Scientist: The target is the gamma-butyrobetaine hydroxylase-like N-terminal domain-containing protein from Chloroflexota.

Target sequence: MTEKYPTFKELSLLPDGIHILWQDGHQAYYDYRFLRSQCGCAHCVNEMTGQRIVLLGDIRKEVEAVEWMQIGNYAVQFLWTDLHETGIYPFTLLRALCQCNQCKAK

Starting minibinder: SRRMLEREIRYLIELWKEKKPEDPERTDFQMYRILKHYARKFGRKYTVRVVLKKRRELEDFKGKDKFVRENQ

Folding the sequences together gives this model.
């Protein structure tokens, strides 16, 4: 099947997290602190070893995303309340991080 | 609440001091955008006066070297 890489239809910054409505109708919710802990930029992950530098416990519980911006046709970028903005989250990463029943039912 | 907004402002100022930003001008825009978010979240009206006051506080700590602007 020649399915295209999913793009989102709608992204909402809610009080407690991020909601994404994907073009295929799939809905995903991400806790802010959790998603912040999954940042793959060079400040958060050691490029040489692949080990996480910034861990969930290093991230303030009150962290939120303030703004978002689409990067090309493949990712989003956030401004976080801990002054972090270097993380780019590919749509494939966001789909892989979804923990809804539909994503887990395989 | 006003007390919660002040707590978040203090956190940002301390974080800014700790990070020692490579690009102070860009970091100043980040700080402004985050402060605007908190003002809205905690039920305060967003006003130019509130933003300018918070920028001045930041400039008094670390942001003074290139961003002293009083009118605007």

All structures and binding effects here are computed predictions, not measurements.

What happens when the binder takes L15V, R26H and I34Q together?

Colleague: Predicted binding is greatly reduced, and the mutant has no reliable placement on the target. Originally, binder L15 rests against target D82 and L83, binder R26 pairs with target E85, and binder I34 lies against target L79, T81 and L83. Shortening the leucine, removing the arginine's charge and putting an amide on a largely hydrophobic patch could each contribute.

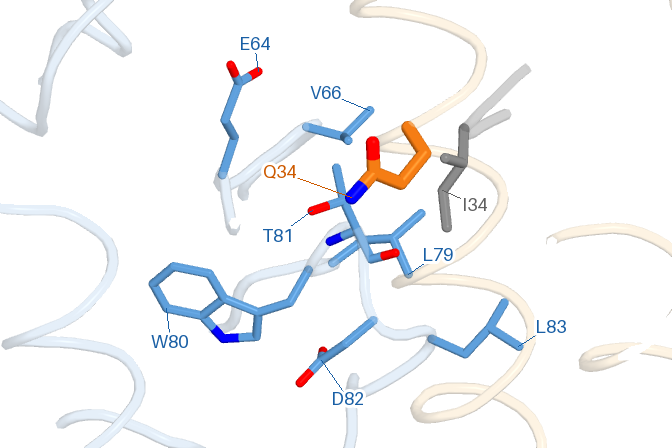
I34Q is overlaid on the earlier pose, with the old side chain gray, the new one orange, and target residues including L79, T81 and L83 blue. Throughout, dashed lines are the polar contacts of just the one model drawn; some don't hold up in repeat predictions, and the text doesn't count them.

Scientist: What about L15W, Q30F and K41N on the starting design?

Colleague: That mutant comes out far behind in the prediction, with no dependable pose. Phenylalanine cannot keep binder Q30's hydrogen bond to target E85, asparagine lacks the charge for binder K41's salt bridge to target E64, and tryptophan may crowd the leucine's site. Their effects cannot be separated here.

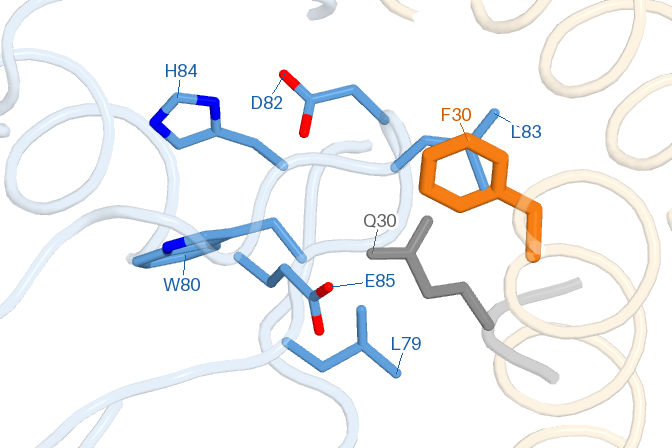
Q30F is superimposed on the earlier pose near target L79, L83 and E85.

Scientist: And R7M, Y11K and K19G, all in the first helix?

Colleague: Together they are expected to reduce affinity sharply, and the binding mode becomes uncertain. Methionine removes a positive charge near target R60, but lysine introduces one where binder Y11 lay against target R60 and D82. Glycine gives up the side chain of binder K19, which hydrogen-bonds to the target's L83 backbone, and may loosen the helix.

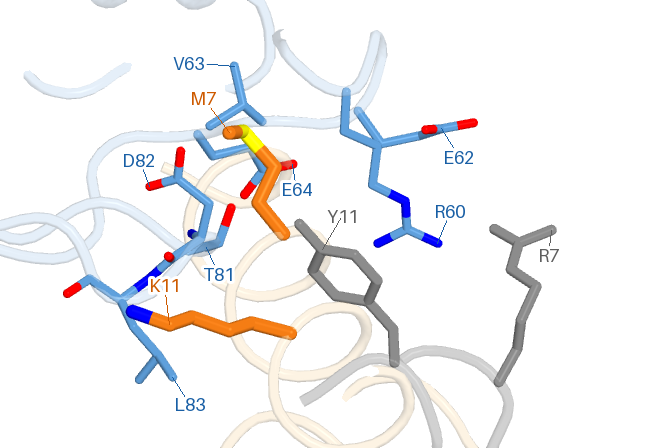
Y11K and R7M are overlaid on the earlier pose near target R60, E62 and D82.

Scientist: How does Y46L fare in the third helix?

Colleague: Predicted binding is essentially unchanged. Neither the aromatic ring nor the smaller leucine makes lasting contact with the target, and the starting design remains the incumbent.

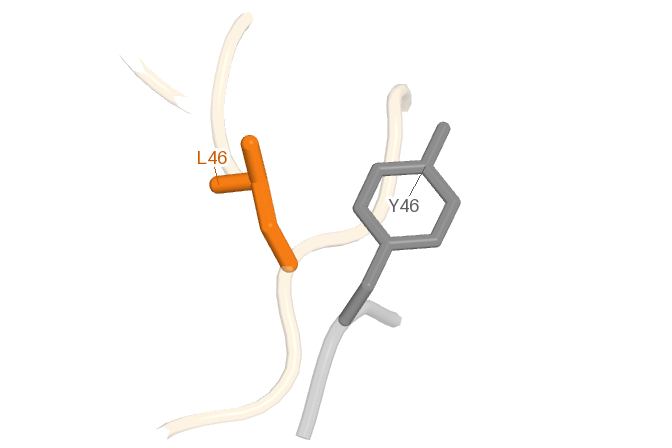
Y46L is shown with the old binder superimposed on the new pose.

Scientist: What does the loop mutation E59G do?

Colleague: It is expected to enhance affinity, and this mutant becomes the incumbent. Glycine removes a negative charge and allows more backbone conformations, but neither residue steadily touches the target, so the contacts do not explain the gain.

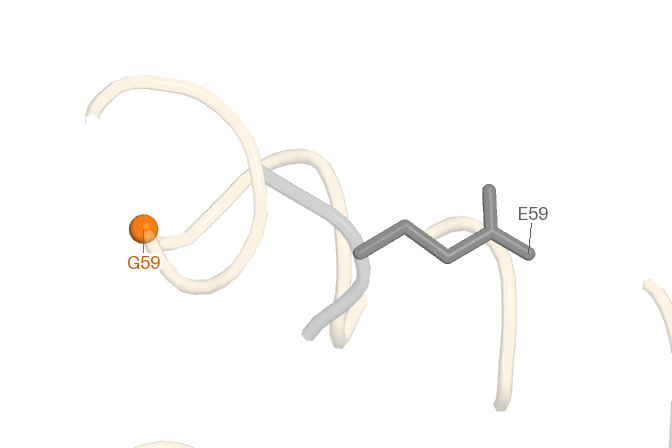
E59G is shown with the old binder overlaid on the new pose.

Scientist: Keeping G59, what if the second helix takes T27I?

Colleague: The mutant is predicted to bind much more tightly and takes over as incumbent. Threonine has no persistent target contact, while isoleucine just grazes target L83. A more hydrophobic side chain may suit that neighbor, though so light a touch hardly accounts for the effect. Binder E8 also comes to rest against target E62, despite their like charges.

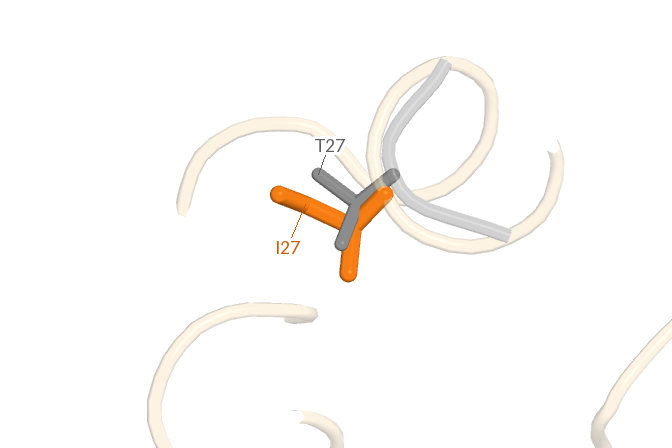
T27I is shown in close-up on the binder.

Scientist: With I27 and G59 in place, what about L52K in the third helix?

Colleague: It is predicted to be very harmful and is dropped. Neither residue holds a contact with the target. Trading leucine for a charged side chain might disturb the binder's own packing, but the interface offers no explanation.

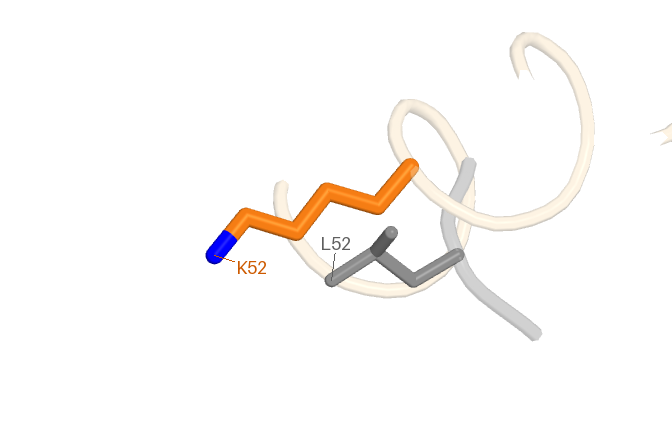
L52K is shown with the old binder aligned to the new pose.

Scientist: Suppose L52K comes with E57L in the same helix and G63L in a loop.

Colleague: That combination comes out ahead in the prediction, and all three mutations enter the incumbent. None of these positions steadily engages the target, before or after. Target E85 even loses its salt bridge with binder R26 and its packing against binder Q30, so the contacts leave the gain unexplained. Since L52K alone is unfavorable, one or both new leucines presumably compensate.

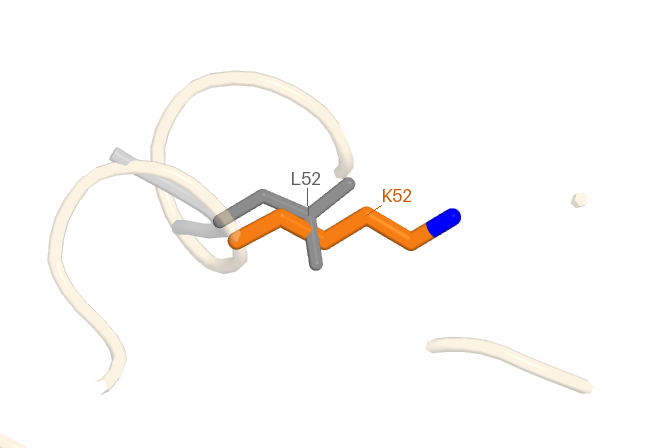
L52K is shown in close-up within the triple mutant.

Scientist: From that incumbent, what does K41T do in the second helix?

Colleague: Predicted binding falls steeply, and no trustworthy pose emerges. Binder K41 forms a salt bridge with target E64, which short, neutral threonine cannot replace. Because this mutation stands alone, it suggests that the lysine helps anchor the binder.

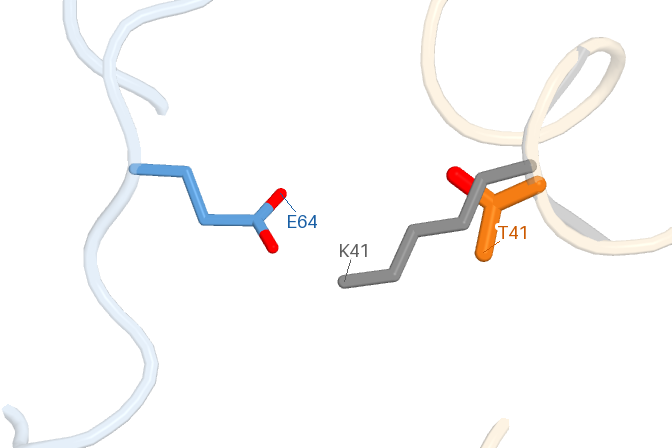
K41T is overlaid on the earlier pose beside target E64.

Scientist: And K54Y, back in the third helix?

Colleague: It is predicted to be harmless but brings no clear benefit, so K54 stays. Neither side chain has a regular partner on the target, which fits the tolerance for exchanging a charge for a ring.

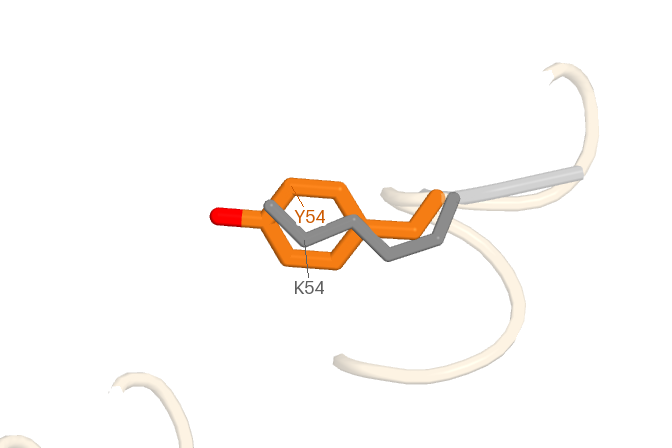
K54Y is shown in close-up on the binder.

Scientist: What happens with R7Q in the first helix?

Colleague: The mutant is predicted to bind far more weakly. Binder R7 sits near target R60, and glutamine removes that apparent repulsion without finding a stable contact. The pose shifts, however: binder E8 leaves target E62, binder K19 loses its hydrogen bond to target L83, and binder R33 loses the salt bridge it makes with target E85 in the incumbent. The arginine may support that arrangement indirectly.

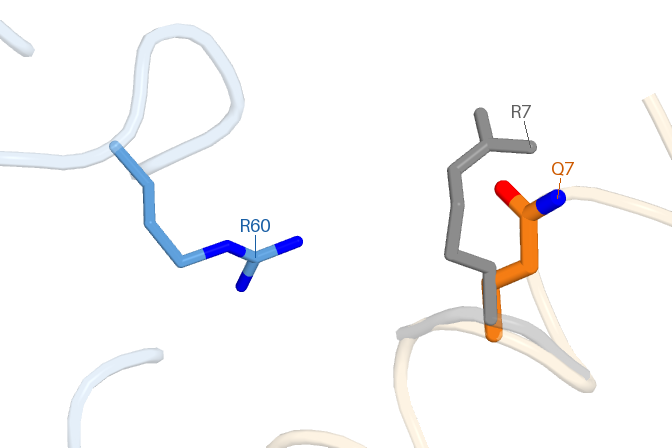
R7Q is shown beside target R60.

Scientist: How about Y11R, a turn further along?

Colleague: Expected affinity is much lower. Binder Y11 lies against both target R60 and D82, whereas arginine touches only R60 and brings a like charge close to it. The bonds from binder K19 to target L83 and binder R33 to target E85 disappear. Binder R26 and Q30 regain their lost contacts with target E85, apparently without making up the difference.

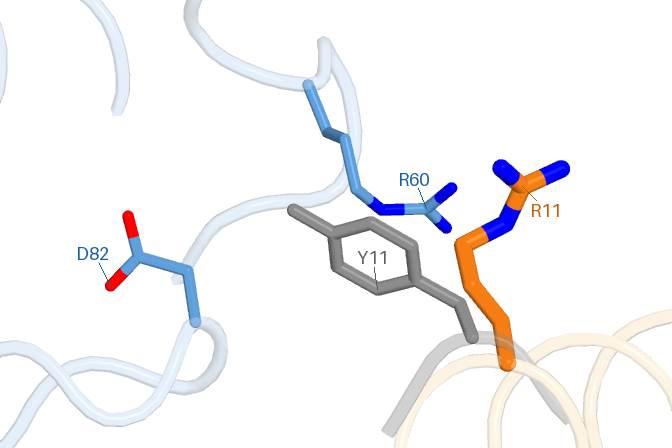
Y11R is shown with target R60 and D82.

Scientist: What does Y38F do in the second helix?

Colleague: Predicted binding is reduced, so tyrosine stays. Both rings rest against target T81, and the contacts do not explain the difference. The hydroxyl is all that is removed, so it seems to contribute, though no hydrogen bond to the target is evident.

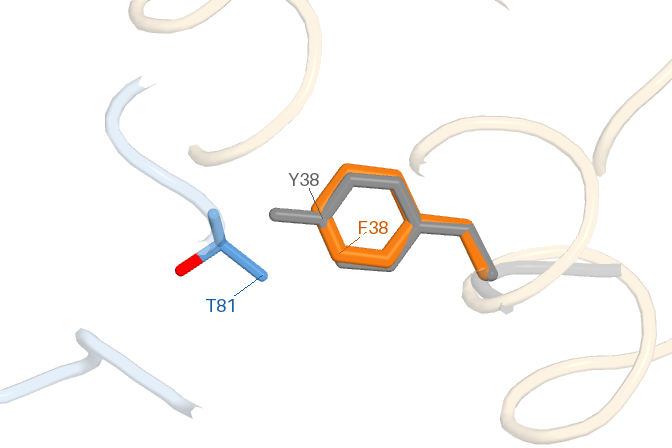
Y38F is shown beside target T81.

Scientist: And Y11A, L12M and K41R together?

Colleague: They are predicted to be strongly harmful, leaving no convincing bound arrangement. Alanine removes the ring that meets target R60 and D82, flexible methionine replaces the leucine against target L83, and arginine keeps the charge facing target E64 but changes its geometry. Losing the ring is a plausible cause, although this mutant cannot isolate it.

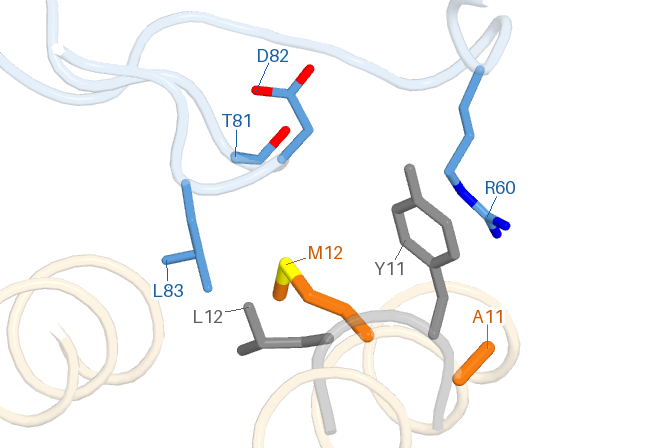
L12M and Y11A are shown with target R60, T81, D82 and L83.

Scientist: What about an acidic residue, with Y11D?

Colleague: It comes out far behind the incumbent in the prediction. Aspartate touches target R60 and forms a salt bridge with it, but loses tyrosine's contact with target D82. Binder M31 now meets target L83, while target E85 regains its contacts with binder R26 and Q30 and loses binder R33. A complementary charge appears to be a poor substitute for the ring.

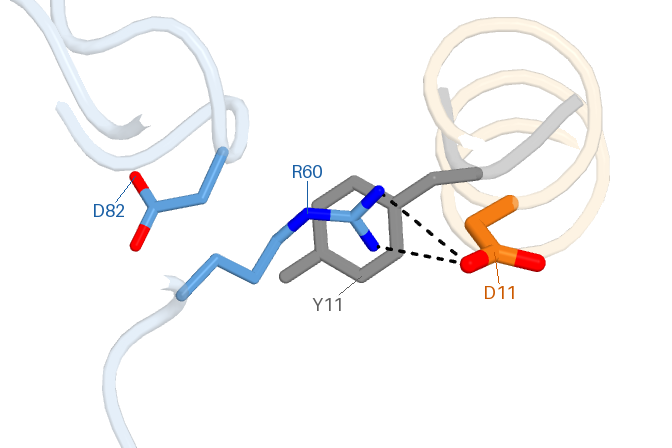
Y11D is shown with target R60 and D82.

Scientist: And Y11E, with its extra methylene?

Colleague: This too is expected to reduce affinity greatly. Glutamate also pairs with target R60 and misses D82, the same exchange occurs around target E85, and binder R7 gains a salt bridge to target E62. Since arginine, aspartate and glutamate all fall short, the likeliest reading is that this site favors tyrosine's broad, uncharged surface spanning both target residues.

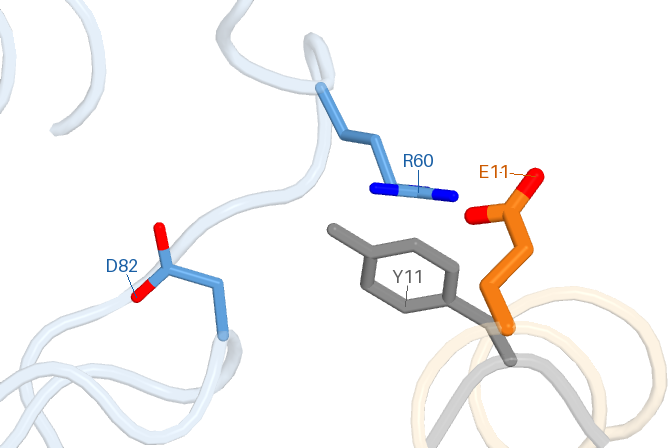
Y11E is shown beside target R60 and D82.

Scientist: How does Q30I fare in the second helix?

Colleague: Predicted binding is much weaker. Binder Q30 nestles against target L79 and L83 while hydrogen-bonding to target E85. Isoleucine cannot make that bond and, in a shifted pose, meets target V66 and E67 instead. Binder E8, K19 and R33 lose their respective contacts with target E62, L83 and E85. The glutamine's polar tip may help hold the helix in register.

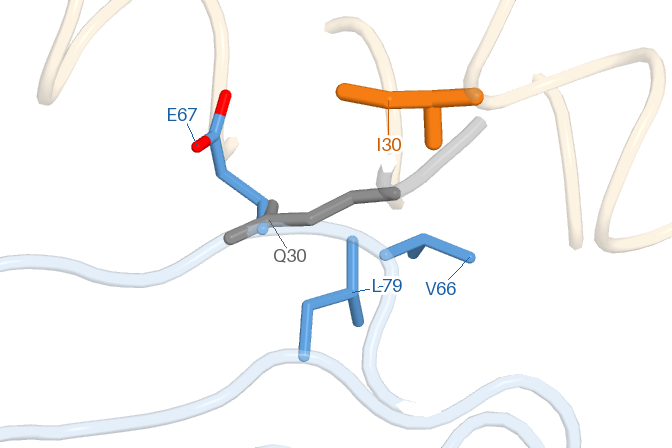
Q30I is shown near target V66, E67 and L79, with the old binder overlaid on the new pose.

Scientist: What about I34M on the same helix?

Colleague: It comes out behind in the prediction. Methionine keeps isoleucine's contacts with target L79, T81 and L83 and also reaches target V66 and W80, while binder R26 and Q30 recover contacts with target E85. Yet binder Y38 leaves target T81, and binder K19 loses its hydrogen bond to target L83. The longer chain may gain reach at the expense of the surrounding fit.

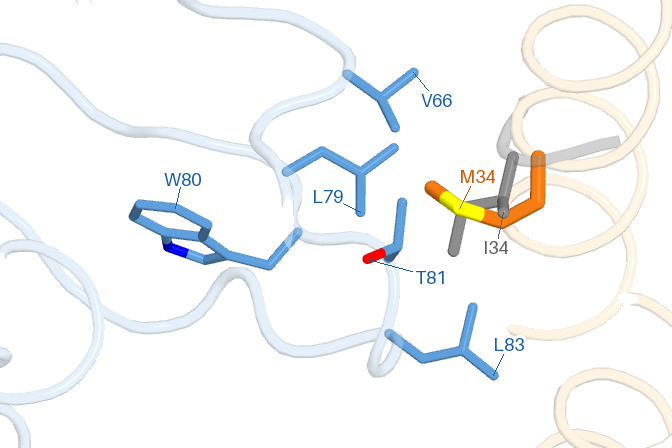
I34M is shown among target V66, L79, W80, T81 and L83.

Scientist: Which design is best overall?

Colleague: The incumbent carrying T27I, L52K, E57L, E59G and G63L, which is predicted to bind much more tightly than the starting design.

Its sequence is: SRRMLEREIRYLIELWKEKKPEDPERIDFQMYRILKHYARKFGRKYTVRVVKKKRRLLGDFKLKDKFVRENQ

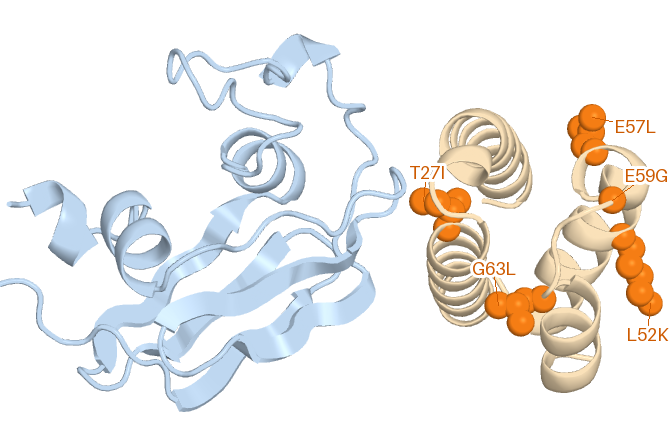
The final complex shows the target in pale blue and the binder in pale orange, with side chains that differ from the start as orange spheres.

Scientist: So what does this target want from a binder?

Colleague: The predictions favor two helices covering target L79, T81, D82 and L83, with leucines at binder positions 12 and 15, isoleucine over methionine at 34, and tyrosine over phenylalanine at 38. At binder position 11, they favor a tyrosine spanning target R60 and D82.

Around that patch, they favor matched polar partners: binder E8 with target R60, binder K19 with the target's L83 backbone, binder Q30 with target E85, binder R33 with target E67 and E85, and binder H37 and K41 with target E64. Isoleucine at binder position 27 and glycine at 59 improve predicted binding with little or no direct contact.

They disfavor a charge at binder position 11, the loss of glutamine's hydrogen bond at 30 or lysine's charge at 41, and L52K alone. Even relieving an apparent repulsion, as R7Q does, or adding a salt bridge, as Y11D does, can lower expected affinity, so each local gain has to be weighed against the rest of the interface.